# Fitting a nanobody to a DUF1330 protein

A tryptophan sits in a loop flanked by helices on the target, a DUF1330 domain-containing protein from Noviherbaspirillum pedocola. The binder facing it is a nanobody (VHH). All structures here are generated by a model, and all binding effects are predicted from them rather than measured.

Target sequence: MPNAYVVGKISVKDERKWVEYRNQVPATIAPWGGEVVFRGKKASDFAKENPYTDIVVIRFPSIEAAKAWEASPAYQSIIPLRQEAAEVMLTAYQA

Starting nanobody: QVQLVESGGGLVQAGGSLRLSCAASGRNFIVLQSGWFRQAPGKERDIVAAIEMNAPSTYYADSVKGRFTISRDNAKNTVYLQMNSLKPEDTAVYYCNALSWDIRLKLFYISWGQGTQVTVSS

Predicted starting complex, target first:
């Protein structure tokens, strides 16, 4: 089964709430075999402008696991905090 | 904090069955989700199955679909993995985990058991 990668592109609105949200995400992904494999801040745009300043990449063992995580009650419960904390584009890609 | 204890591992011939148990104990927690992972020698720890404790949702890795069944007994805070039609490639240390809500701190946290060996001989 090919891995899936969830890519979050982030523009922080409230730094305190963003830290609160971010600190809870690892516990919600672990039950599905998920692991944060990259976090970063944008350094440069090489082609076309990306309006987001931050990125996170989460690896899952399958697209089914990634979808199960996104739909999980635990993750869904912190989405209101995420929405107050940041603008987030969250996209799953299959390897 | 939550402590998890696995049991039910052992040696079985190919085609046989085993039932694993994972019992959660402790104070000031609610288990929201639990699951089984396995790690064979020289390999990464892989998800096997997951179950929501308060919803009907389950998840299975493709390699075990139709052969393994995850179930729960909420009164005992216990999760089970029924493993049927076992193959030599199922040989691994099996770990349970639990996603819990800490009632005092109001935070999610993940706990892992110590692991139980399952060996499937050909």
């Amino acid at each position: 089964m090919p891995n899936a990668y969830v890519v979050g592109k982030i523009s922080v609105k409230d730094e305190r709430k963003w830290v609160e949200y971010r600190n809870q995400v690892p516990a919600t992904i672990a039950p599905w075999g998920g692991e944060v494999v990259f976090r970063g801040k944008k350094a440069s745009d090489f082609a076309k402008e990306n309006p987001y300043t931050d990125i996170v990449v989460i690896r899952f063992p399958s697209i089914e696991a990634a979808k199960a995580w996104e739909a999980s009650p635990a993750y869904q419960s912190i989405i209101p905090l995420r929405q107050e904390a940041a603008e987030v584009m969250l996209t799953a890609y299959q390897a | 904090q939550v402590q998890l204890v696995e049991s039910g591992g052992g040696l079985v011939q190919a085609g046989g069955s085993l039932r694993l148990s994972c019992a959660a104990s402790g104070r000031n927690f609610i288990v929201l989700q639990s699951g089984w992972f396995r790690q064979a020698p020289g390999k990464e720890r892989d998800i096997v199955a997951a179950i929501e404790m308060n919803a009907p949702s389950t998840y299975y890795a493709d390699s075990v679909k139709g052969r393994f069944t995850i179930s729960r007994d909420n009164a005992k805070n216990t999760v089970y993995l029924q493993m049927n039609s076992l193959k030599p490639e199922d040989t691994a240390v099996y770990y349970c985990n639990a996603l819990s809500w800490d009632i005092r701190l109001k935070l999610f946290y993940i706990s892992w058991g110590q692991g139980t060996q399952v060996t499937v001989s050909s």

Residues are numbered sequentially along each chain, without an antibody numbering scheme. Each variant carries one substitution in the nanobody and is compared with the template, the best design so far.

## CDR3 beside the tryptophan loop

In which direction does p.Ile110Leu push binding? Upward, by prediction, so this variant becomes the template. Ile110 in CDR3 rests against the target's Ala30 and Pro31, whereas leucine only grazes them. Moving the side chain's branch may ease the fit, but the contacts do not explain the gain.

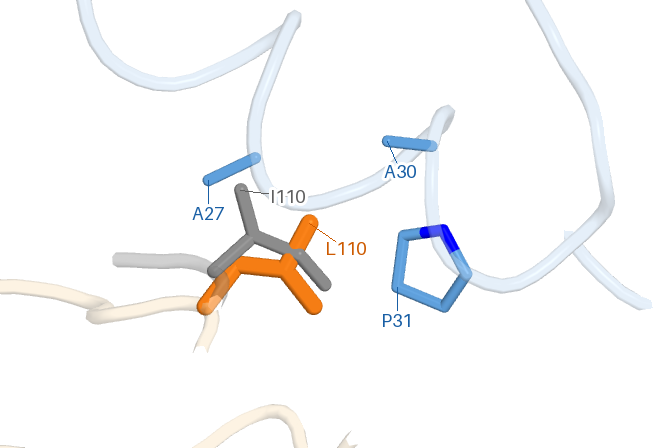
The p.Ile110Leu substitution near target Ala27, Ala30 and Pro31, with the old side chain gray, the new one orange and target residues blue. Dashes in these pictures mark polar contacts in a single prediction; only those that persist from model to model count as bonds in the text.

## CDR2 around the tryptophan

What happens to binding in the p.Tyr59Gln variant? It likely falls sharply, and tyrosine stays. Tyr59 in CDR2 lies against the target's Trp32, Glu64 and Ala65 and hydrogen-bonds to its Ser62. With glutamine, the model finds no convincing arrangement of the complex. A flexible amide probably cannot replace the broad aromatic ring.

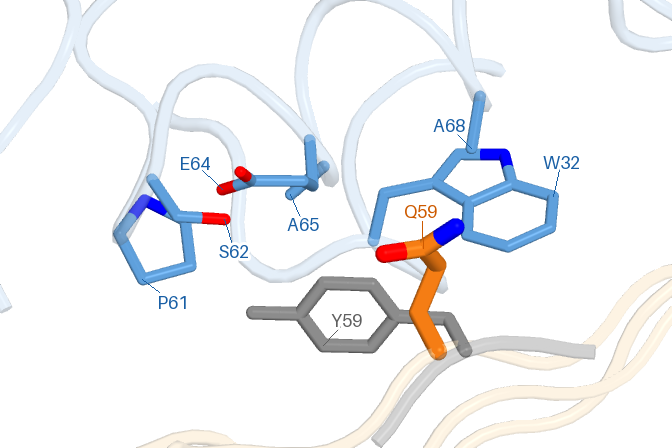
The p.Tyr59Gln substitution with target Trp32, Pro61, Ser62, Glu64, Ala65 and Ala68.

Does binding go down after p.Glu52Asp? Yes, it is predicted to, so the template keeps glutamate. Both acids at this CDR2 position touch the target's Trp32 and Pro73. Elsewhere, binder Leu99 loses target Pro31, while binder Gln33, Ile47 and Tyr59 gain contacts. These mixed changes offer no clear cause.

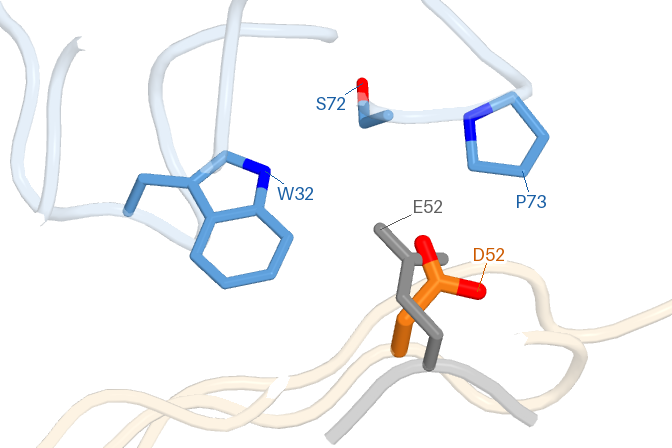
The p.Glu52Asp substitution with target Trp32, Ser72 and Pro73.

## CDR1 and CDR3 along the helices

What does p.Leu32Tyr do to the interaction? It tightens it in the model, and tyrosine enters the template. Leu32 in CDR1 only brushes the target's Ala74, while the longer ring settles against both Pro73 and Ala74. Binder Phe108 also trades its contact with target Thr28 for a backbone hydrogen bond to Gln24. Aromatic rings pack well on proline, which may help here.

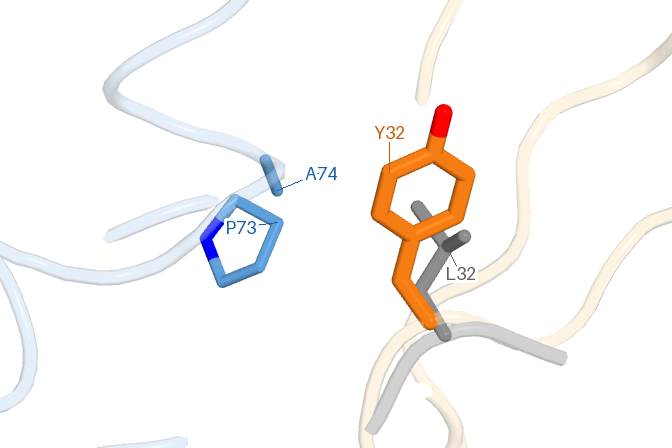
The p.Leu32Tyr substitution with target Pro73 and Ala74.

Suppose p.Leu99Phe is introduced: what happens to binding? It would probably weaken greatly, so leucine remains. Leu99 in CDR3 nestles against the target's Ala27 and Pro31, and the phenylalanine variant yields no reliable docking. A wide, rigid ring may not fit this space.

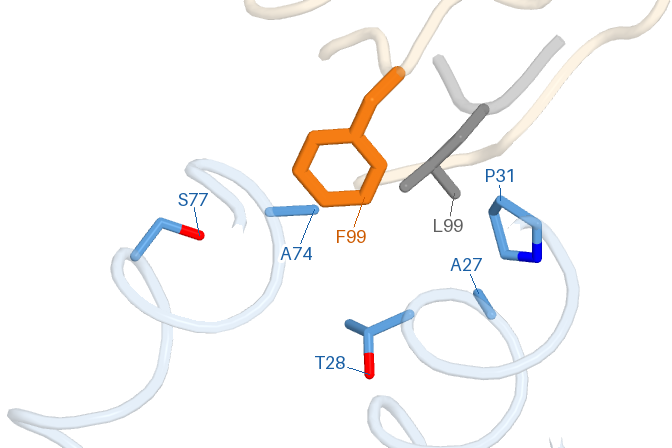
The p.Leu99Phe substitution with target Ala27, Thr28, Pro31, Ala74 and Ser77.

## CDR2 and CDR1 at the tryptophan

In which direction does p.Glu52Asp push binding now that the template has Tyr32? Nowhere much, by prediction, and glutamate is retained. Glu52 touches the target's Trp32, and aspartate adds Pro73. Binder Gln33 gains hydrogen bonds to target Trp32 and Ser72, but binder Tyr59 loses its bond to Ser62 and Leu99 loses Pro31. Gains and losses may cancel; the shorter acid improves neither template.

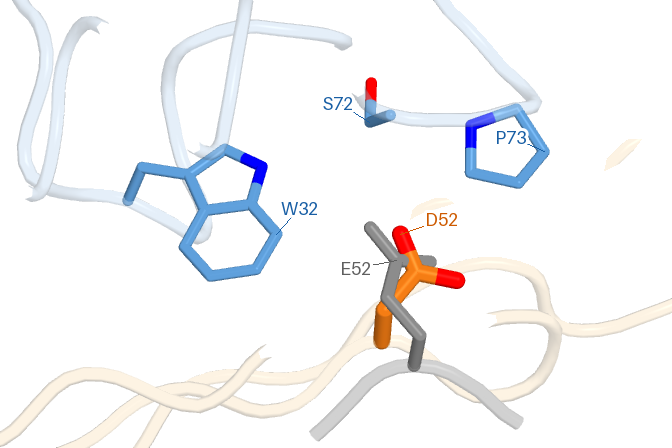
The p.Glu52Asp substitution beside target Trp32, Ser72 and Pro73.

What happens to binding in the p.Glu52Leu variant? It likely drops steeply, and the template is unchanged. Glu52 leans on the target's Trp32, but with leucine the complex cannot be placed with confidence. Although leucine might seem a natural partner for tryptophan, both acids do better, suggesting that this position prefers a polar or charged tip.

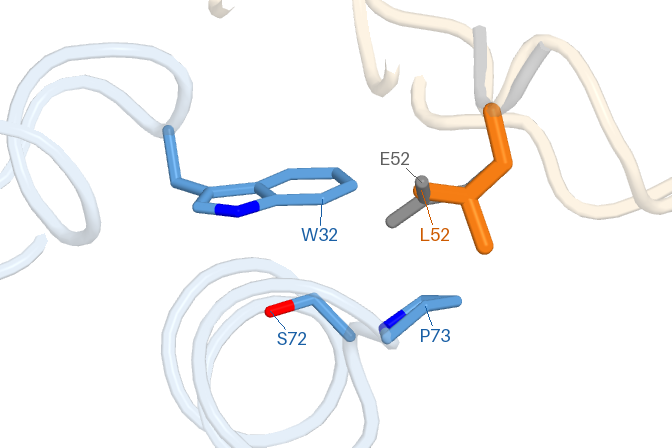
The p.Glu52Leu variant laid onto the earlier design's pose, with target Trp32, Ser72 and Pro73.

Does binding go down after p.Gln33Ala? No, it is predicted to rise, and alanine joins the template. Gln33 in CDR1 touches the target's Pro31 and Trp32, while alanine keeps only Pro31. Binder Ile47, Glu52 and Leu99 now reach target Gly33, Ser72 and Thr28, respectively. The smaller side chain plausibly lets its neighbours sit closer.

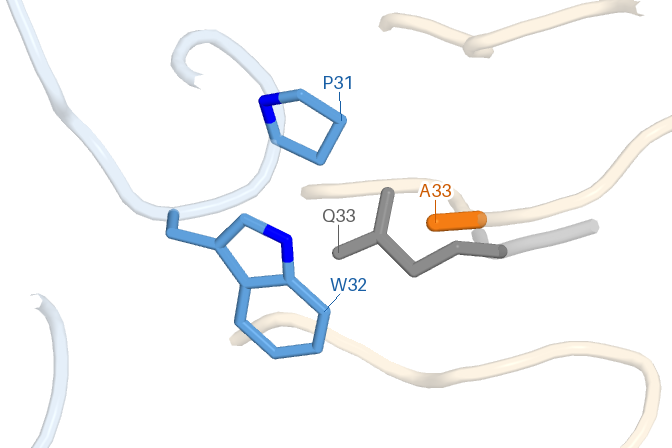
The p.Gln33Ala substitution with target Pro31 and Trp32.

## The edges of the interface

What does p.Ala55Lys do to the interaction? Nothing notable is predicted, so alanine stays. Ala55 in CDR2 has no lasting contact with the target. Lysine reaches its Pro73 and hydrogen-bonds to the backbone of its Ala71, but such a bond may barely repay the cost of displacing water and restraining a long side chain.

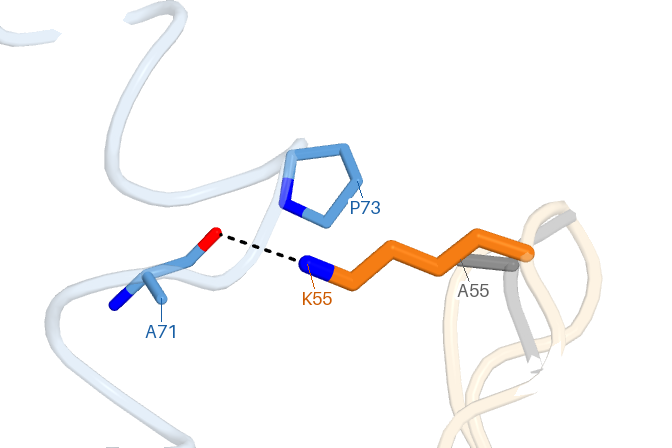
The p.Ala55Lys substitution with target Ala71 and Pro73.

Suppose p.Leu107Lys is introduced: what happens to binding? Probably little changes, and the template keeps leucine. Leu107 in CDR3 rests on the target's Gln24, which lysine only skims. That contact seems to contribute little.

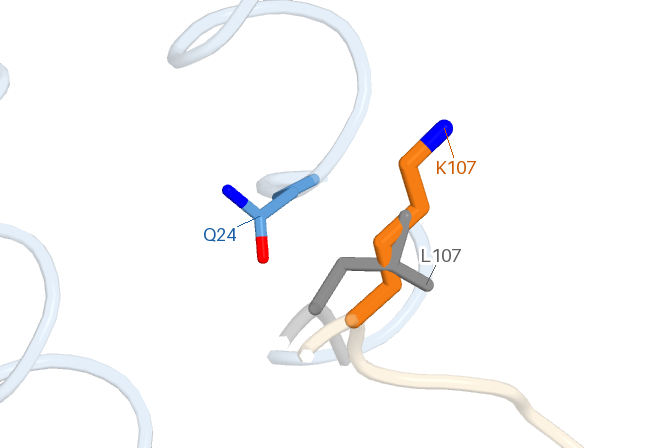
The p.Leu107Lys substitution with target Gln24.

In which direction does p.Ser34Ala push binding? Neither way in the model, so serine remains. At this CDR1 position, both small residues make only glancing contact with the target's Pro31. The hydroxyl appears dispensable.

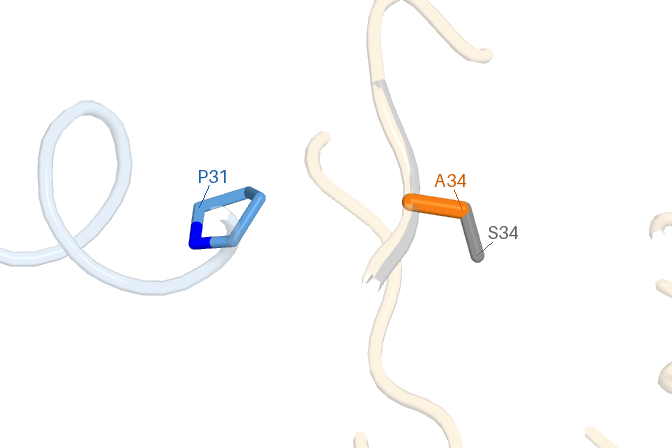
The p.Ser34Ala substitution with target Pro31.

## CDR3 against the helices

What happens to binding in the p.Phe108Ile variant? It likely suffers a large drop, and phenylalanine stays. Phe108 in CDR3 packs against the target's Ala74 and Ile78, with a backbone hydrogen bond to its Gln24. Isoleucine merely brushes Gln24 and Thr28, and binder Tyr32 also loses target Pro73. Hydrophobicity alone seems insufficient without the ring's reach and shape.

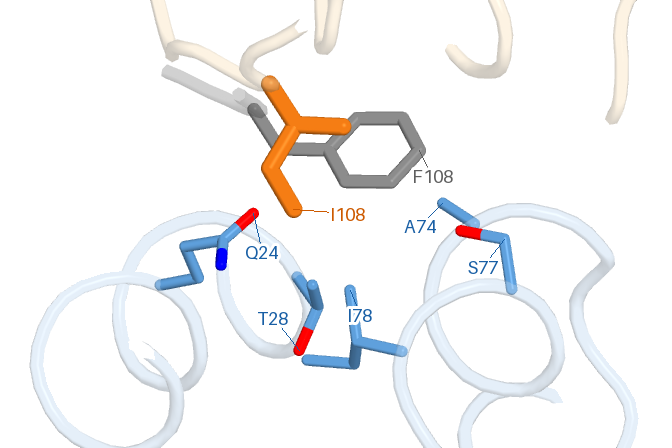
The p.Phe108Ile substitution with target Gln24, Thr28, Ala74, Ser77 and Ile78.

Does binding go down after p.Leu99Met? No, it is expected to stay level, and leucine is kept. Methionine preserves Leu99's contacts with the target's Ala27, Thr28 and Pro31 and adds Ala74, while binder Glu52 loses target Ser72. A flexible chain can apparently adapt where phenylalanine cannot.

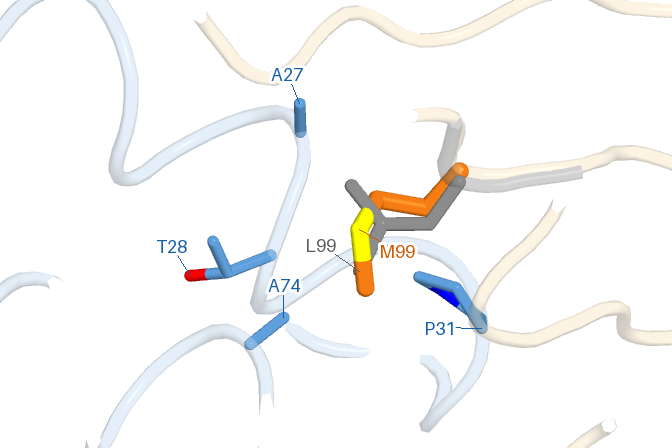
The p.Leu99Met substitution with target Ala27, Thr28, Pro31 and Ala74.

## The face over the tryptophan loop

What does p.Ala33His do to the interaction? It loosens it in the model, so alanine remains. Alanine touches only the target's Pro31, and histidine adds Trp32. However, the contacts that binder Ile47, Glu52 and Leu99 gained with alanine disappear, and binder Asp62 comes close to the like-charged target Glu64. As with glutamine, bulk here seems to hold the neighbours away.

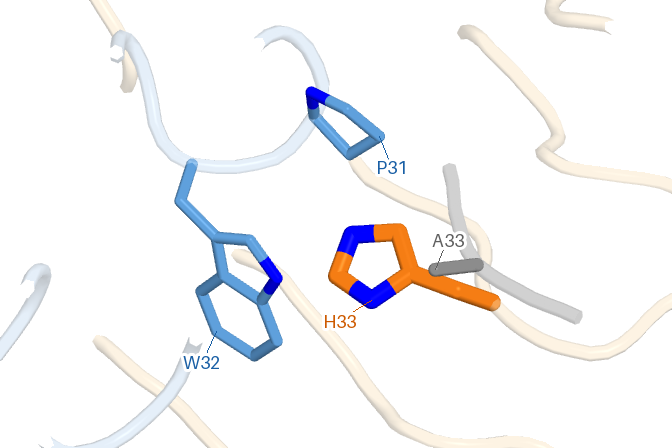
The p.Ala33His substitution with target Pro31 and Trp32.

Suppose p.Ala50Leu is introduced: what happens to binding? It would probably weaken severely, and alanine is retained. Ala50 in CDR2 sits directly against the target's Trp32, and the leucine variant gives no trustworthy model of the complex. The larger side chain probably takes space the tryptophan needs.

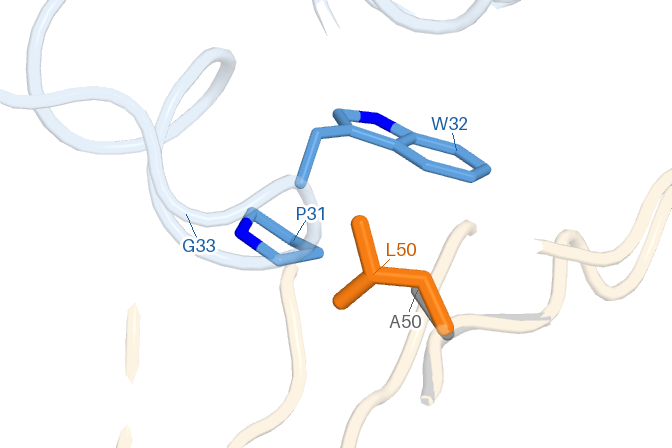
The p.Ala50Leu variant laid onto the earlier design's pose, with target Pro31, Trp32 and Gly33.

In which direction does p.Tyr59Asn push binding? Downward, by prediction, so tyrosine stays. Asparagine keeps the target's Trp32 and Ala65 but gives up Pro61, Glu64 and the hydrogen bond to Ser62. Both amides tried here do worse than tyrosine, which points to the value of its ring and hydroxyl.

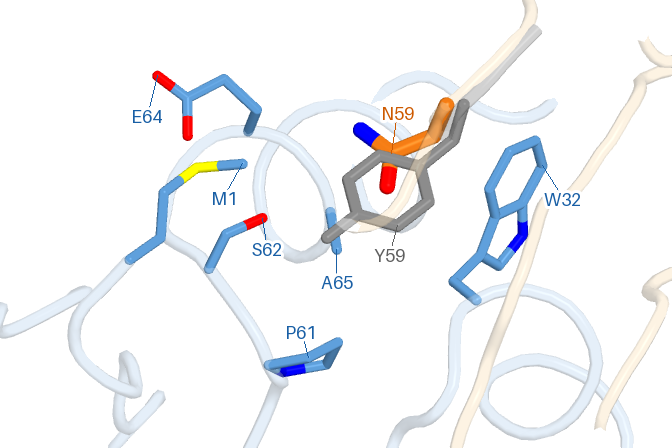
The p.Tyr59Asn substitution with target Met1, Trp32, Pro61, Ser62, Glu64 and Ala65.

## CDR1 at the helix tip

What happens to binding in the p.Tyr32Leu variant? It likely stays put, and the template keeps tyrosine. Leucine loses the target's Pro73 and only brushes Ala74, while binder Phe108 swaps its bond to target Gln24 for contact with Thr28. A new hydrogen bond from binder Asn97 to the backbone of target Ala30 may compensate. Tyrosine's earlier advantage thus seems to depend on the surrounding residues.

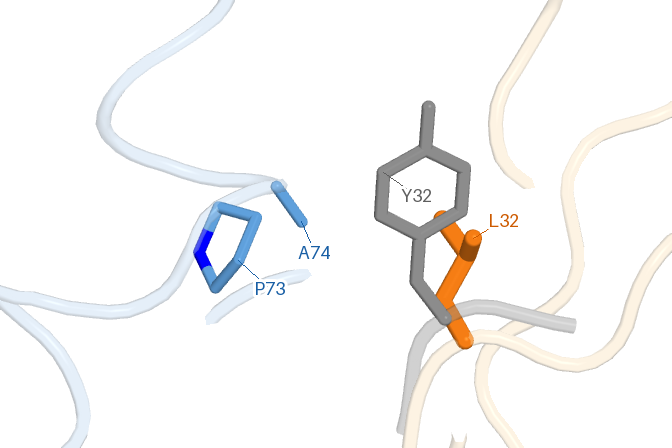
The p.Tyr32Leu substitution with target Pro73 and Ala74.

## The resulting design

The best design combines p.Ile110Leu, p.Leu32Tyr and p.Gln33Ala. It is predicted to bind far better than the starting nanobody, and its interface is modelled with confidence.

Final nanobody: QVQLVESGGGLVQAGGSLRLSCAASGRNFIVYASGWFRQAPGKERDIVAAIEMNAPSTYYADSVKGRFTISRDNAKNTVYLQMNSLKPEDTAVYYCNALSWDIRLKLFYLSWGQGTQVTVSS

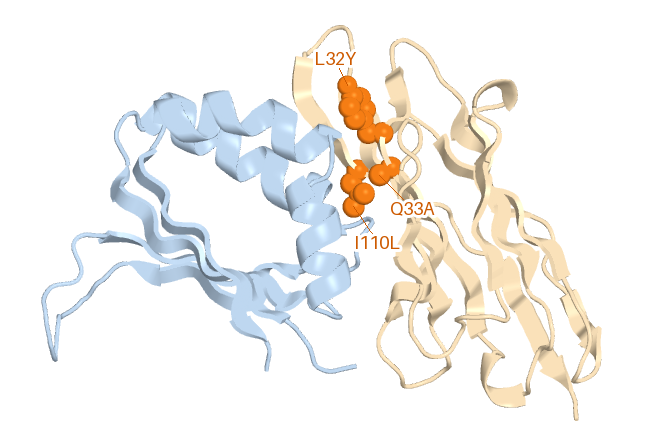
The whole final complex, with the target pale blue, the binder pale orange and side chains that differ from the start as orange spheres.

## What the target wants

The predictions favor a close, largely nonpolar fit around the target's Pro31 and Trp32. This means alanine at binder positions 33 and 50, an acid at 52, preferably glutamate, and tyrosine at 59 to span Trp32 and the Pro61 to Ala65 stretch. The binder's framework Phe37 and Ile47 line the same loop, and its Lys65 forms a salt bridge with target Glu64, though none of these is varied.

Along the helices, the predictions favor phenylalanine at binder position 108, leucine or methionine at 99, and leucine at 110. Tyrosine suits binder position 32, although leucine does about as well once Ala33 is present. Positions 34, 55 and 107 tolerate the substitutions tried without benefiting.

The changes predicted to hurt are added bulk at binder positions 33 and 50, a rigid ring at 99, leucine at 52, and loss of the aromatic ring at 59 or 108. An extra contact is worth judging by what it costs the neighbouring residues.